The target was a peptidyl-prolyl cis-trans isomerase from an Alphaproteobacteria bacterium: MRRRAVLLGLLFCTGAAFAADDALSPAANAAFLAANAKKPGTIIRPSGLQYRVTRAGTGKRPGGSDVVRVAYAMRLINGAVVDSTTPVLPASLLISTVSLAGLAEALPLMHEGDRWQLVIPANLAFGPKGALNGAVGPDQVLVMEVTLISTAPPQPGQAMTPSPFSLWGNGRESGATFTLRN

The starting design was a 93-residue minibinder: EEFVNEENIEEQYAELQQVYAKAYKILQKRLGYNSPPALLKFYQIFKERIQPQIEAFIERLRGGEKLSKKEVEYEIEQLKEFLKEQLKELLKQ

In silico complex, binder last:
């Protein structure tokens, strides 16, 4: 009766105890970008991509049509890992098909042996659509550690590693893919 | 008999990766480029079944275990069969 209605109201109020993941809010993402931009050693590209070289290599730079072998960890700003490799099982990525614009920009700037930390604004990442069935929500900044292990021209029939940011195929994908490569 | 080490374990998986890439192309052509659930399914197969097995082998090698090439080849063949079965199920949709 009236006590049950009050109890339901209390349960509804205790539903507010689901303290939202404000750590991934638009304000938190914007604050993360601003704070990271001020860290010593951070380089900010004209695109808005931020990066820091955490280990310098001595090898060659990739050409824009190369296959790279990379180790990476991709995180949200709350530290949650949404995708990763291991150092002993790297990914093979064809640079011309990388759809994550921030990563596509970074790879040709790296040298073999480099490790970089990328902080990728959402417009250079998965944008308003997000990815991975909502594991990456709308408009999330990505924090990505990338180690460039090697780079070489593609070999015929070379297999590529699955990833949420690389298109698998012969390189004749949608027109949006070509726009991102440019 | 032949043994696998950390330096050549990735080469043992090279054919599996080619089978996987071909399966993806088949799925993409048969279901069209607008089938994001099928692409996500194939990504999940790699992350949930293939990558953990490779990592488990690497951990055993790092623990000092001698890992026979026959054992690795057997497990890779099981993954190939699993992958083929998953492709068939997705193509029935």
């Amino acid at each position: 009766m009236r006590r049950r209605a009050v109890l339901l109201g209390l349960l509804f109020c205790t539903g507010a105890a689901f303290a939202a993941d404000d750590a991934l809010s638009p304000a938190a993402n914007a604050a993360f970008l601003a704070a990271n931009a001020k860290k010593p050693g951070t380089i900010i590209r004209p695109s808005g991509l931020q990066y820091r070289v955490t280990r310098a290599g001595t090898g060659k730079r990739p050409g824009g049509s190369d296959v790279v072998r990379v180790a990476y960890a991709m995180r949200l700003i709350n530290g949650a890992v949404v995708d990763s490799t291991t150092p002993v099982l790297p990914a093979s990525l064809l640079i011309s098909t990388v759809s994550l614009a921030g990563l596509a920009e970074a790879l040709p700037l790296m040298h073999e042996g480099d490790r970089w930390q990328l902080v990728i604004p959402a417009n250079l990442a998965f944008g308003p659509k997000g990815a991975l069935n909502g594991a990456v929500g709308p408009d999330q900044v990505l924090v990505m550690e990338v180690t460039l292990i090697s780079t070489a021209p593609p070999q015929p029939g070379q297999a590529m590693t699955p990833s949420p940011f690389s298109l698998w195929g012969n390189g004749r994908e949608s027109g949006a893919t070509f726009t991102l490569r440019n | 008999e032949e043994f696998v080490n950390e330096e050549n374990i990735e080469e043992q998986y090279a054919e599996l990766q080619q089978v996987y890439a071909k399966a993806y192309k088949i799925l993409q052509k048969r279901l069209g480029y607008n089938s994001p659930p099928a692409l996500l399914k194939f990504y999940q197969i790699f992350k949930e079944r293939i990558q953990p097995q490779i990592e488990a082998f690497i951990e055993r090698l790092r623990g000092g275990e001698k890992l026979s090439k026959k054992e690795v080849e057997y497990e890779i063949e099981q993954l190939k069969e699993f992958l083929k079965e998953q492709l068939k199920e997705l193509l029935k949709q």

The site comprised target Asp83 and Ser84 on a strand, the adjoining loop bearing Thr86, Val88 and Leu89, and loops bearing Asn133 and Thr161 to Pro164. Binder helix 2 made most of the starting contacts, while helix 1 reached target Arg69 and Pro162. All structures and effects on binding were computed, so they are plausible estimates rather than measurements. Each mutant was made from and compared with the current lead, initially the starting design.

The first mutant combined p.Tyr33Lys, p.Leu40Ala and p.Tyr43Asp. Binder Tyr33, in a loop, had grazed target Arg172 and Glu173. On helix 2, Leu40 had rested on target Asn133, while Tyr43 had hydrogen-bonded to target Asp83 and lain against Pro162 to Pro164. The combination was predicted to impair binding, and no reliable binding mode emerged. Replacing the ring with a negative charge near target Asp83 was a plausible cause, though the swaps were not separated.

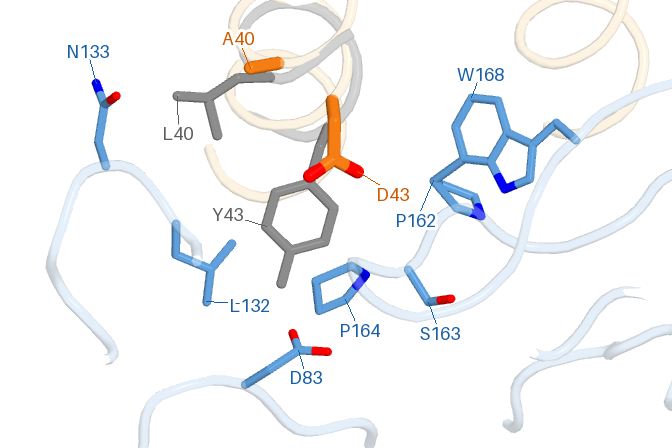
Swaps p.Tyr43Asp and p.Leu40Ala overlaid on the earlier pose near target Asp83, Asn133 and Pro162, with old side chains gray, new ones orange and target residues blue. Only one of the repeated predictions is pictured each time, with dashes for its possible hydrogen bonds; a bond that most other predictions lack is treated as absent in the text.

Next, p.Tyr33Phe was paired with p.Lys47Glu. Whereas binder Tyr33 was peripheral, Lys47 on helix 2 had formed a salt bridge with target Asp83 and a hydrogen bond to the Ser84 backbone. Predicted affinity was lower, and the binder could not be placed with confidence. Charge reversal opposite an aspartate seemed a likelier explanation than removal of the loop hydroxyl.

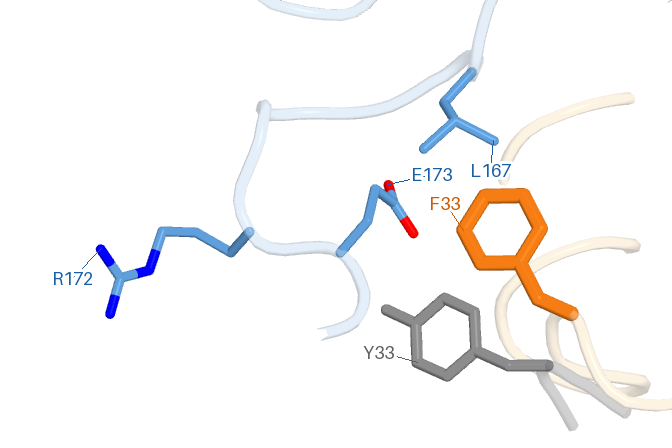
Swap p.Tyr33Phe overlaid on the earlier pose beside target Leu167, Arg172 and Glu173.

The single swap p.Gln28Asn shortened a helix 1 side chain that had brushed target Trp168. It was predicted to be neutral and was not retained. The binder shifted and Asn28 found no stable partner, suggesting that the original contact had contributed little.

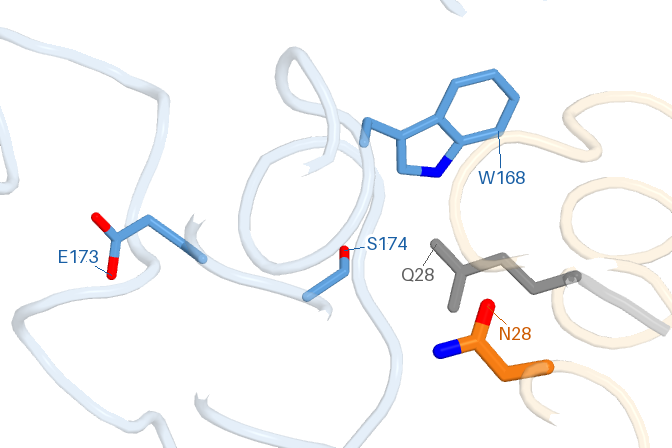
Swap p.Gln28Asn with target Trp168, Glu173 and Ser174.

Another mutant carried p.Gln18Asp and p.Lys47His. Binder Gln18 on helix 1 had lightly touched target Gly157 and Ala159, and binder Lys47 had engaged target Asp83 and Ser84. The pair was predicted to be deleterious, leaving the binding mode uncertain. Histidine is shorter than lysine and mostly uncharged at neutral pH, so it probably could not sustain the salt bridge, although the new aspartate may also have contributed.

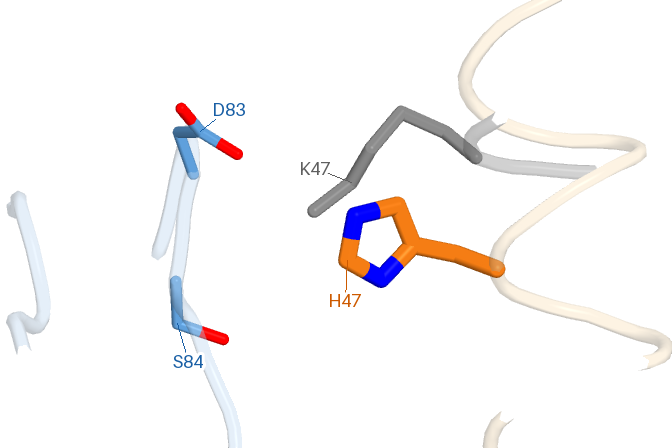
Swap p.Lys47His with target Asp83 and Ser84.

The swaps p.Tyr24Lys and p.Glu55Met replaced a helix 1 ring that had skimmed target Trp168 and a helix 2 glutamate that had leaned on target Thr86. Together they were predicted to impair binding. No dependable complex was obtained, and the modest original contacts did not reveal which swap mattered.

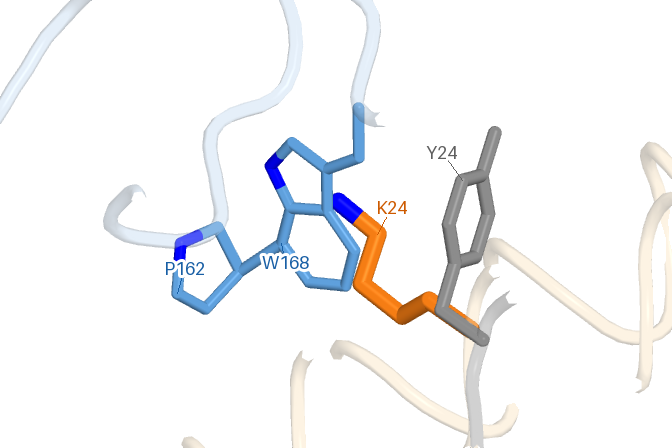
Swap p.Tyr24Lys superimposed on the earlier pose near target Pro162 and Trp168.

Helix 2 then received p.Leu40Val, p.Tyr43Ile and p.Ile58Lys. The leucine had contacted target Asn133, the tyrosine target Asp83 and Pro162 to Pro164, and the isoleucine target Val88. This mutant had lower predicted affinity and no well-defined position on the target. Isoleucine cannot supply tyrosine's hydrogen bond, and lysine is a poor partner for valine. The β-branched replacements may also have suited the helix less well.

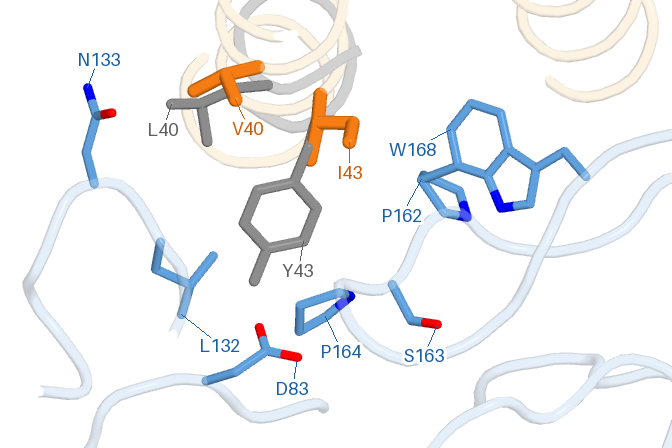
Swaps p.Tyr43Ile and p.Leu40Val overlaid on the earlier pose near target Asp83, Asn133 and Pro162 to Pro164.

With p.Glu10Lys and p.Ile54Lys, lysines replaced the helix 1 salt-bridge partner of target Arg69 and a helix 2 residue that had packed against target Leu89. The predicted effect was deleterious, and the interface could not be modelled reliably. Repulsion from the arginine, a charge against the nonpolar leucine, or both could have been responsible.

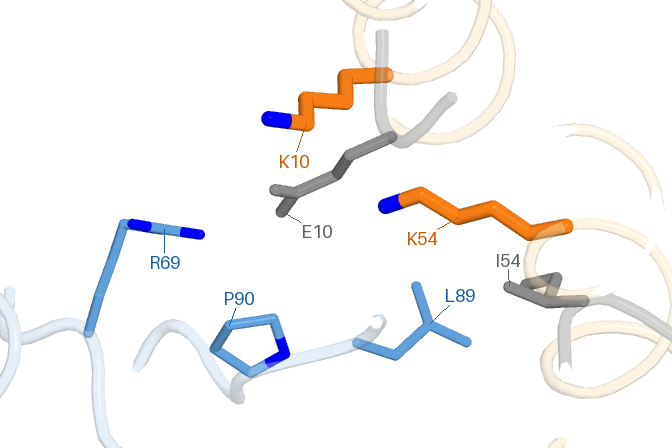
Swaps p.Ile54Lys and p.Glu10Lys with target Arg69, Leu89 and Pro90.

On its own, p.Phe46Leu removed a helix 2 ring that had lain against target Thr161 and Pro162. Predicted affinity was probably lower, though this was not certain. No convincing placement was found, perhaps because leucine covered the proline less well than a flat aromatic face.

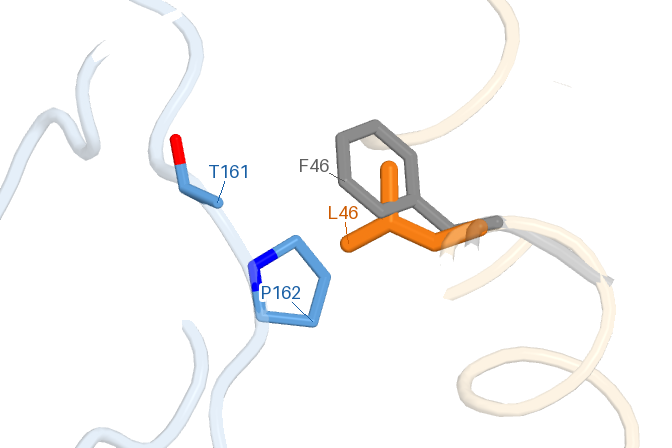
Swap p.Phe46Leu with target Thr161 and Pro162.

The swap p.Lys47Tyr altered only the lysine that had bonded to target Asp83 and Ser84. It was predicted to impair binding, and the binder's position became uncertain. Together with the glutamate and histidine mutants, this suggested that the strand was best met by a long, positively charged side chain.

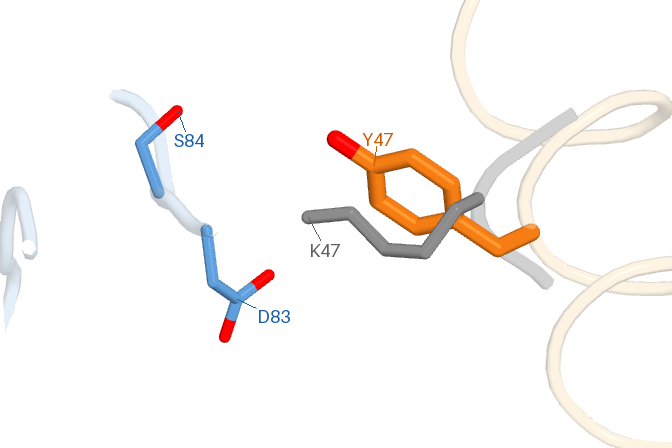
Swap p.Lys47Tyr superimposed on the earlier pose beside target Asp83 and Ser84.

In helix 1, p.Tyr20Phe removed the hydroxyl from a ring that had rested on target Pro162. Predicted affinity was far higher, and this mutant became the current lead. Phe20 kept the proline contact while the binder shifted: its Tyr13 and Gln51 now packed against target Leu89 and its Gln18 against target Ala159, whereas its Glu10 lost the salt bridge to target Arg69. The hydroxyl may have been costly to bury or may have obstructed this seating.

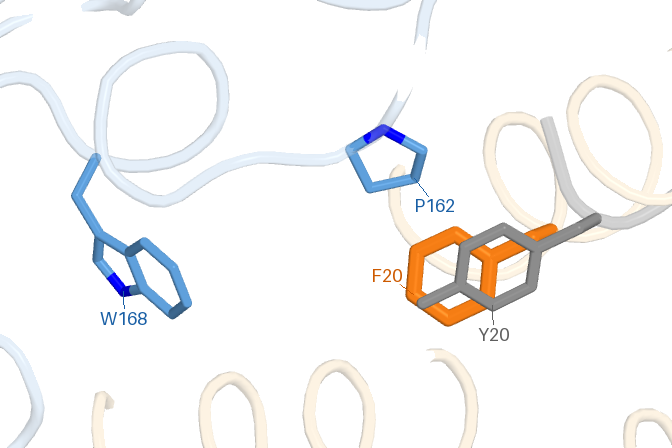
Swap p.Tyr20Phe with target Pro162 and Trp168.

On that background, p.Gln17Thr was combined with p.Pro37Tyr. Binder Gln17 on helix 1 had contacted target Ala159 and hydrogen-bonded to Thr161, while binder Pro37 on helix 2 had just reached target Asn133. The pair was predicted to be deleterious. Thr17 lay against target Pro162 and Tyr37 against target Asn133, but the hydrogen bond was gone. Threonine was probably too short to make it, and the new packing apparently did not compensate.

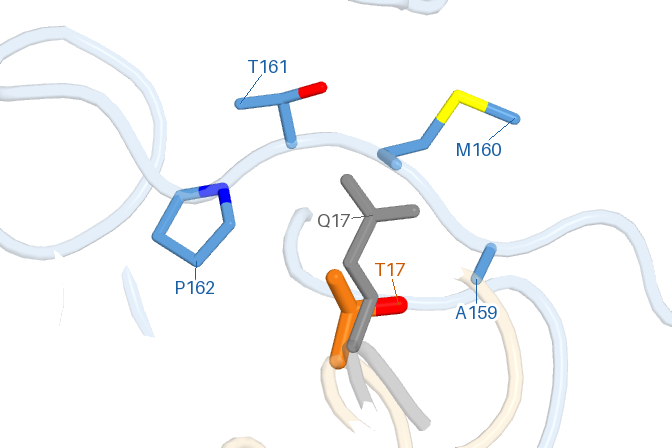
Swap p.Gln17Thr with target Ala159 to Pro162.

The helix 1 swaps p.Ala21Met and p.Gln28Phe enlarged residues that had only grazed target Leu180 and Leu167, respectively. They were predicted to improve binding, and both entered the current lead. Met21 packed against target Pro162 and Leu167, while Phe28 made no persistent contact. Binder Tyr24 gained a hydrogen bond to the target Leu167 backbone, and binder Gln17 moved its packing from target Ala159 to Thr161 and Pro162. Methionine plausibly filled a nonpolar gap, although its effect was not isolated.

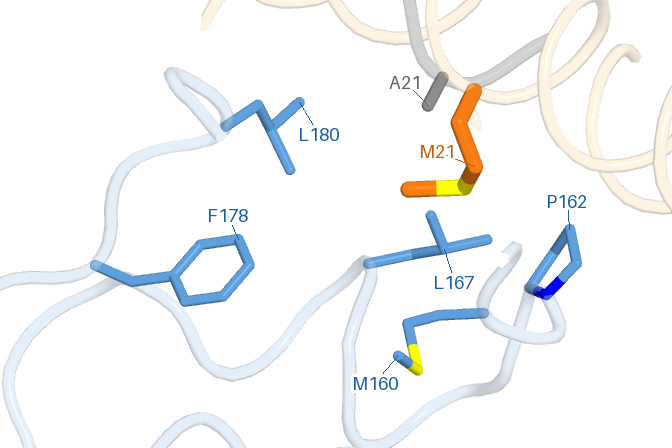
Swap p.Ala21Met with target Pro162, Leu167 and Leu180.

The next mutant carried p.Leu39Phe, p.Glu55Gln and p.Arg62Lys on helix 2. The leucine had brushed target Trp168, the glutamate had packed against target Val88, and the arginine had lightly touched the same valine. Predicted affinity was far lower, with no trustworthy binding mode. The earlier contacts did not explain so large an effect from fairly conservative swaps.

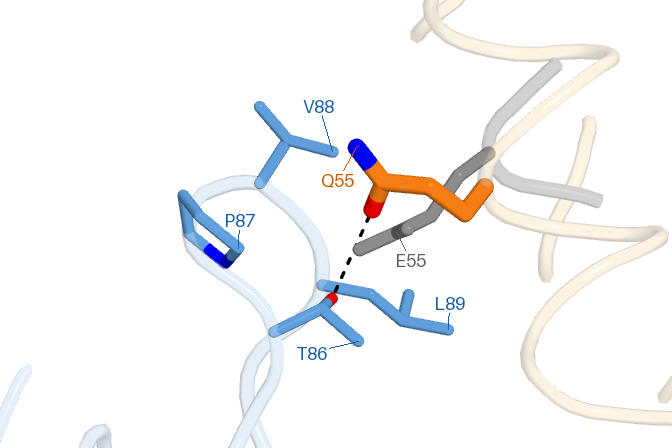
Swap p.Glu55Gln with target Thr86 to Leu89.

The swaps p.Ala23Gln, p.Pro36Glu and p.Leu40Trp were then made together. Binder Ala23 on helix 1 had lacked a stable partner. On helix 2, Pro36 had skimmed target Asn133, and Leu40 had contacted target Leu132, Asn133 and Trp168. The set was predicted to be beneficial and was carried into the current lead. Glu36 formed a salt bridge with target Lys129, Trp40 kept the leucine's partners while adding target Ala131 and Pro164, and Gln23 remained unengaged. Charge pairing and a broad ring spanning two target loops may both have helped.

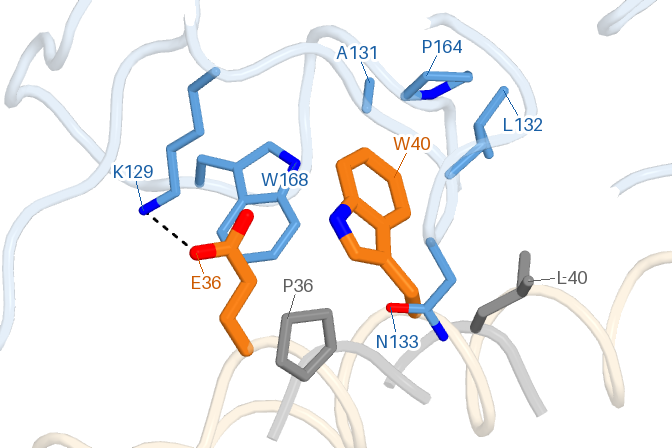
Swaps p.Leu40Trp and p.Pro36Glu with target Lys129, Ala131 to Asn133, Pro164 and Trp168.

A further mutant combined p.Ala14Phe, p.Tyr24Glu and p.Leu39Asn. On helix 1, Ala14 had just reached target Ala159, and Tyr24 had packed against target Leu167 and bonded to its backbone. Leu39 on helix 2 had rested on target Trp168. These swaps were predicted to impair binding severely. The binder shifted, Glu24 kept the packing but not the hydrogen bond, and Phe14 and Asn39 made only glancing contacts. Binder Met21 also lost target Leu167. Polar replacements probably suited this hydrophobic patch poorly.

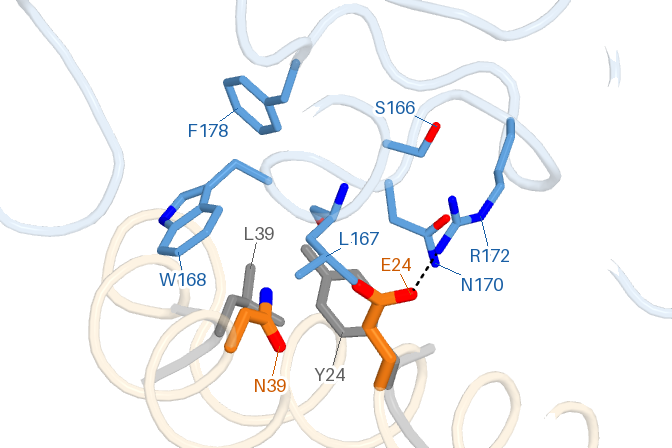
Swaps p.Tyr24Glu and p.Leu39Asn with target Leu167, Trp168 and neighbouring residues.

The swap p.Lys88Ala changed a helix 3 residue that had made no lasting contact with the target. Predicted affinity was essentially unchanged, and the current lead was kept. The alanine likewise had no partner, consistent with a position outside the interface.

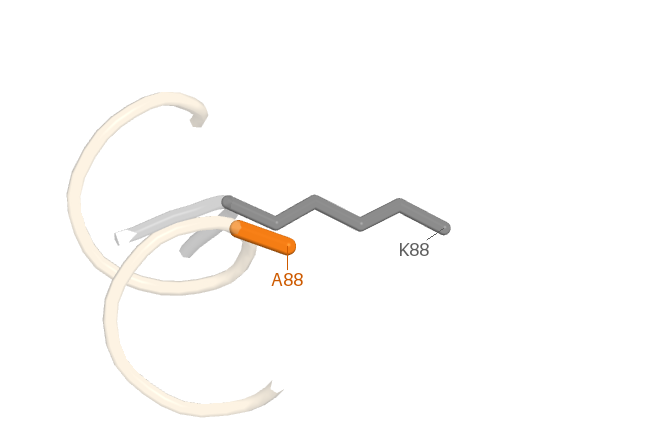
Swap p.Lys88Ala, with no target residue near enough to be drawn.

The best design overall carried p.Tyr20Phe, p.Ala21Met, p.Ala23Gln, p.Gln28Phe, p.Pro36Glu and p.Leu40Trp. Its interface was modelled with confidence, and its predicted affinity was far higher than that of the starting design.

Its sequence was: EEFVNEENIEEQYAELQQVFMKQYKILFKRLGYNSEPALWKFYQIFKERIQPQIEAFIERLRGGEKLSKKEVEYEIEQLKEFLKEQLKELLKQ

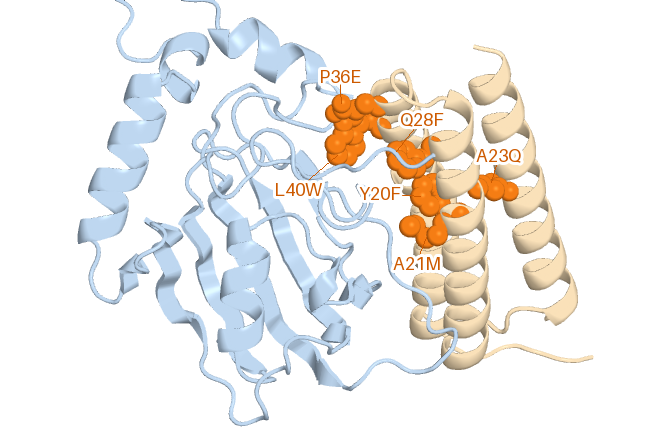
The final complex, with the target pale blue, the binder pale orange and side chains that differ from the start shown as orange spheres.

Taken together, the predictions favored an aromatic and hydrophobic surface around target Pro162, Pro164, Leu167 and Trp168. Binder Phe20, Met21, Tyr43 and Phe46 gathered on the first proline, and phenylalanine over tyrosine at position 20 was the only gain traced to a single swap. Binder Tyr24, Leu39 and Trp40 extended this surface, with the large ring at position 40 also reaching the target's Ala131 to Asn133 loop. Binder Phe28 met target Leu180 in the final model, while binder Tyr13, Gln51, Ile54, Glu55 and Ile58 covered the target's Thr86 to Leu89 loop.

The favored polar groups each had a specific partner: binder Lys47 and the Tyr43 hydroxyl at target Asp83, binder Gln17 at target Thr161, the binder Tyr24 hydroxyl at the target Leu167 backbone, and binder Glu36 at target Lys129. The predictions disfavored replacing binder Lys47 and probably also removing the ring at position 46. On the weaker evidence of combined swaps, they also argued against shortening binder Gln17, losing Tyr43, shrinking residue 40, replacing Leu39 or Glu55, and placing charges at positions 24, 54 or 58, where the target presented nonpolar side chains.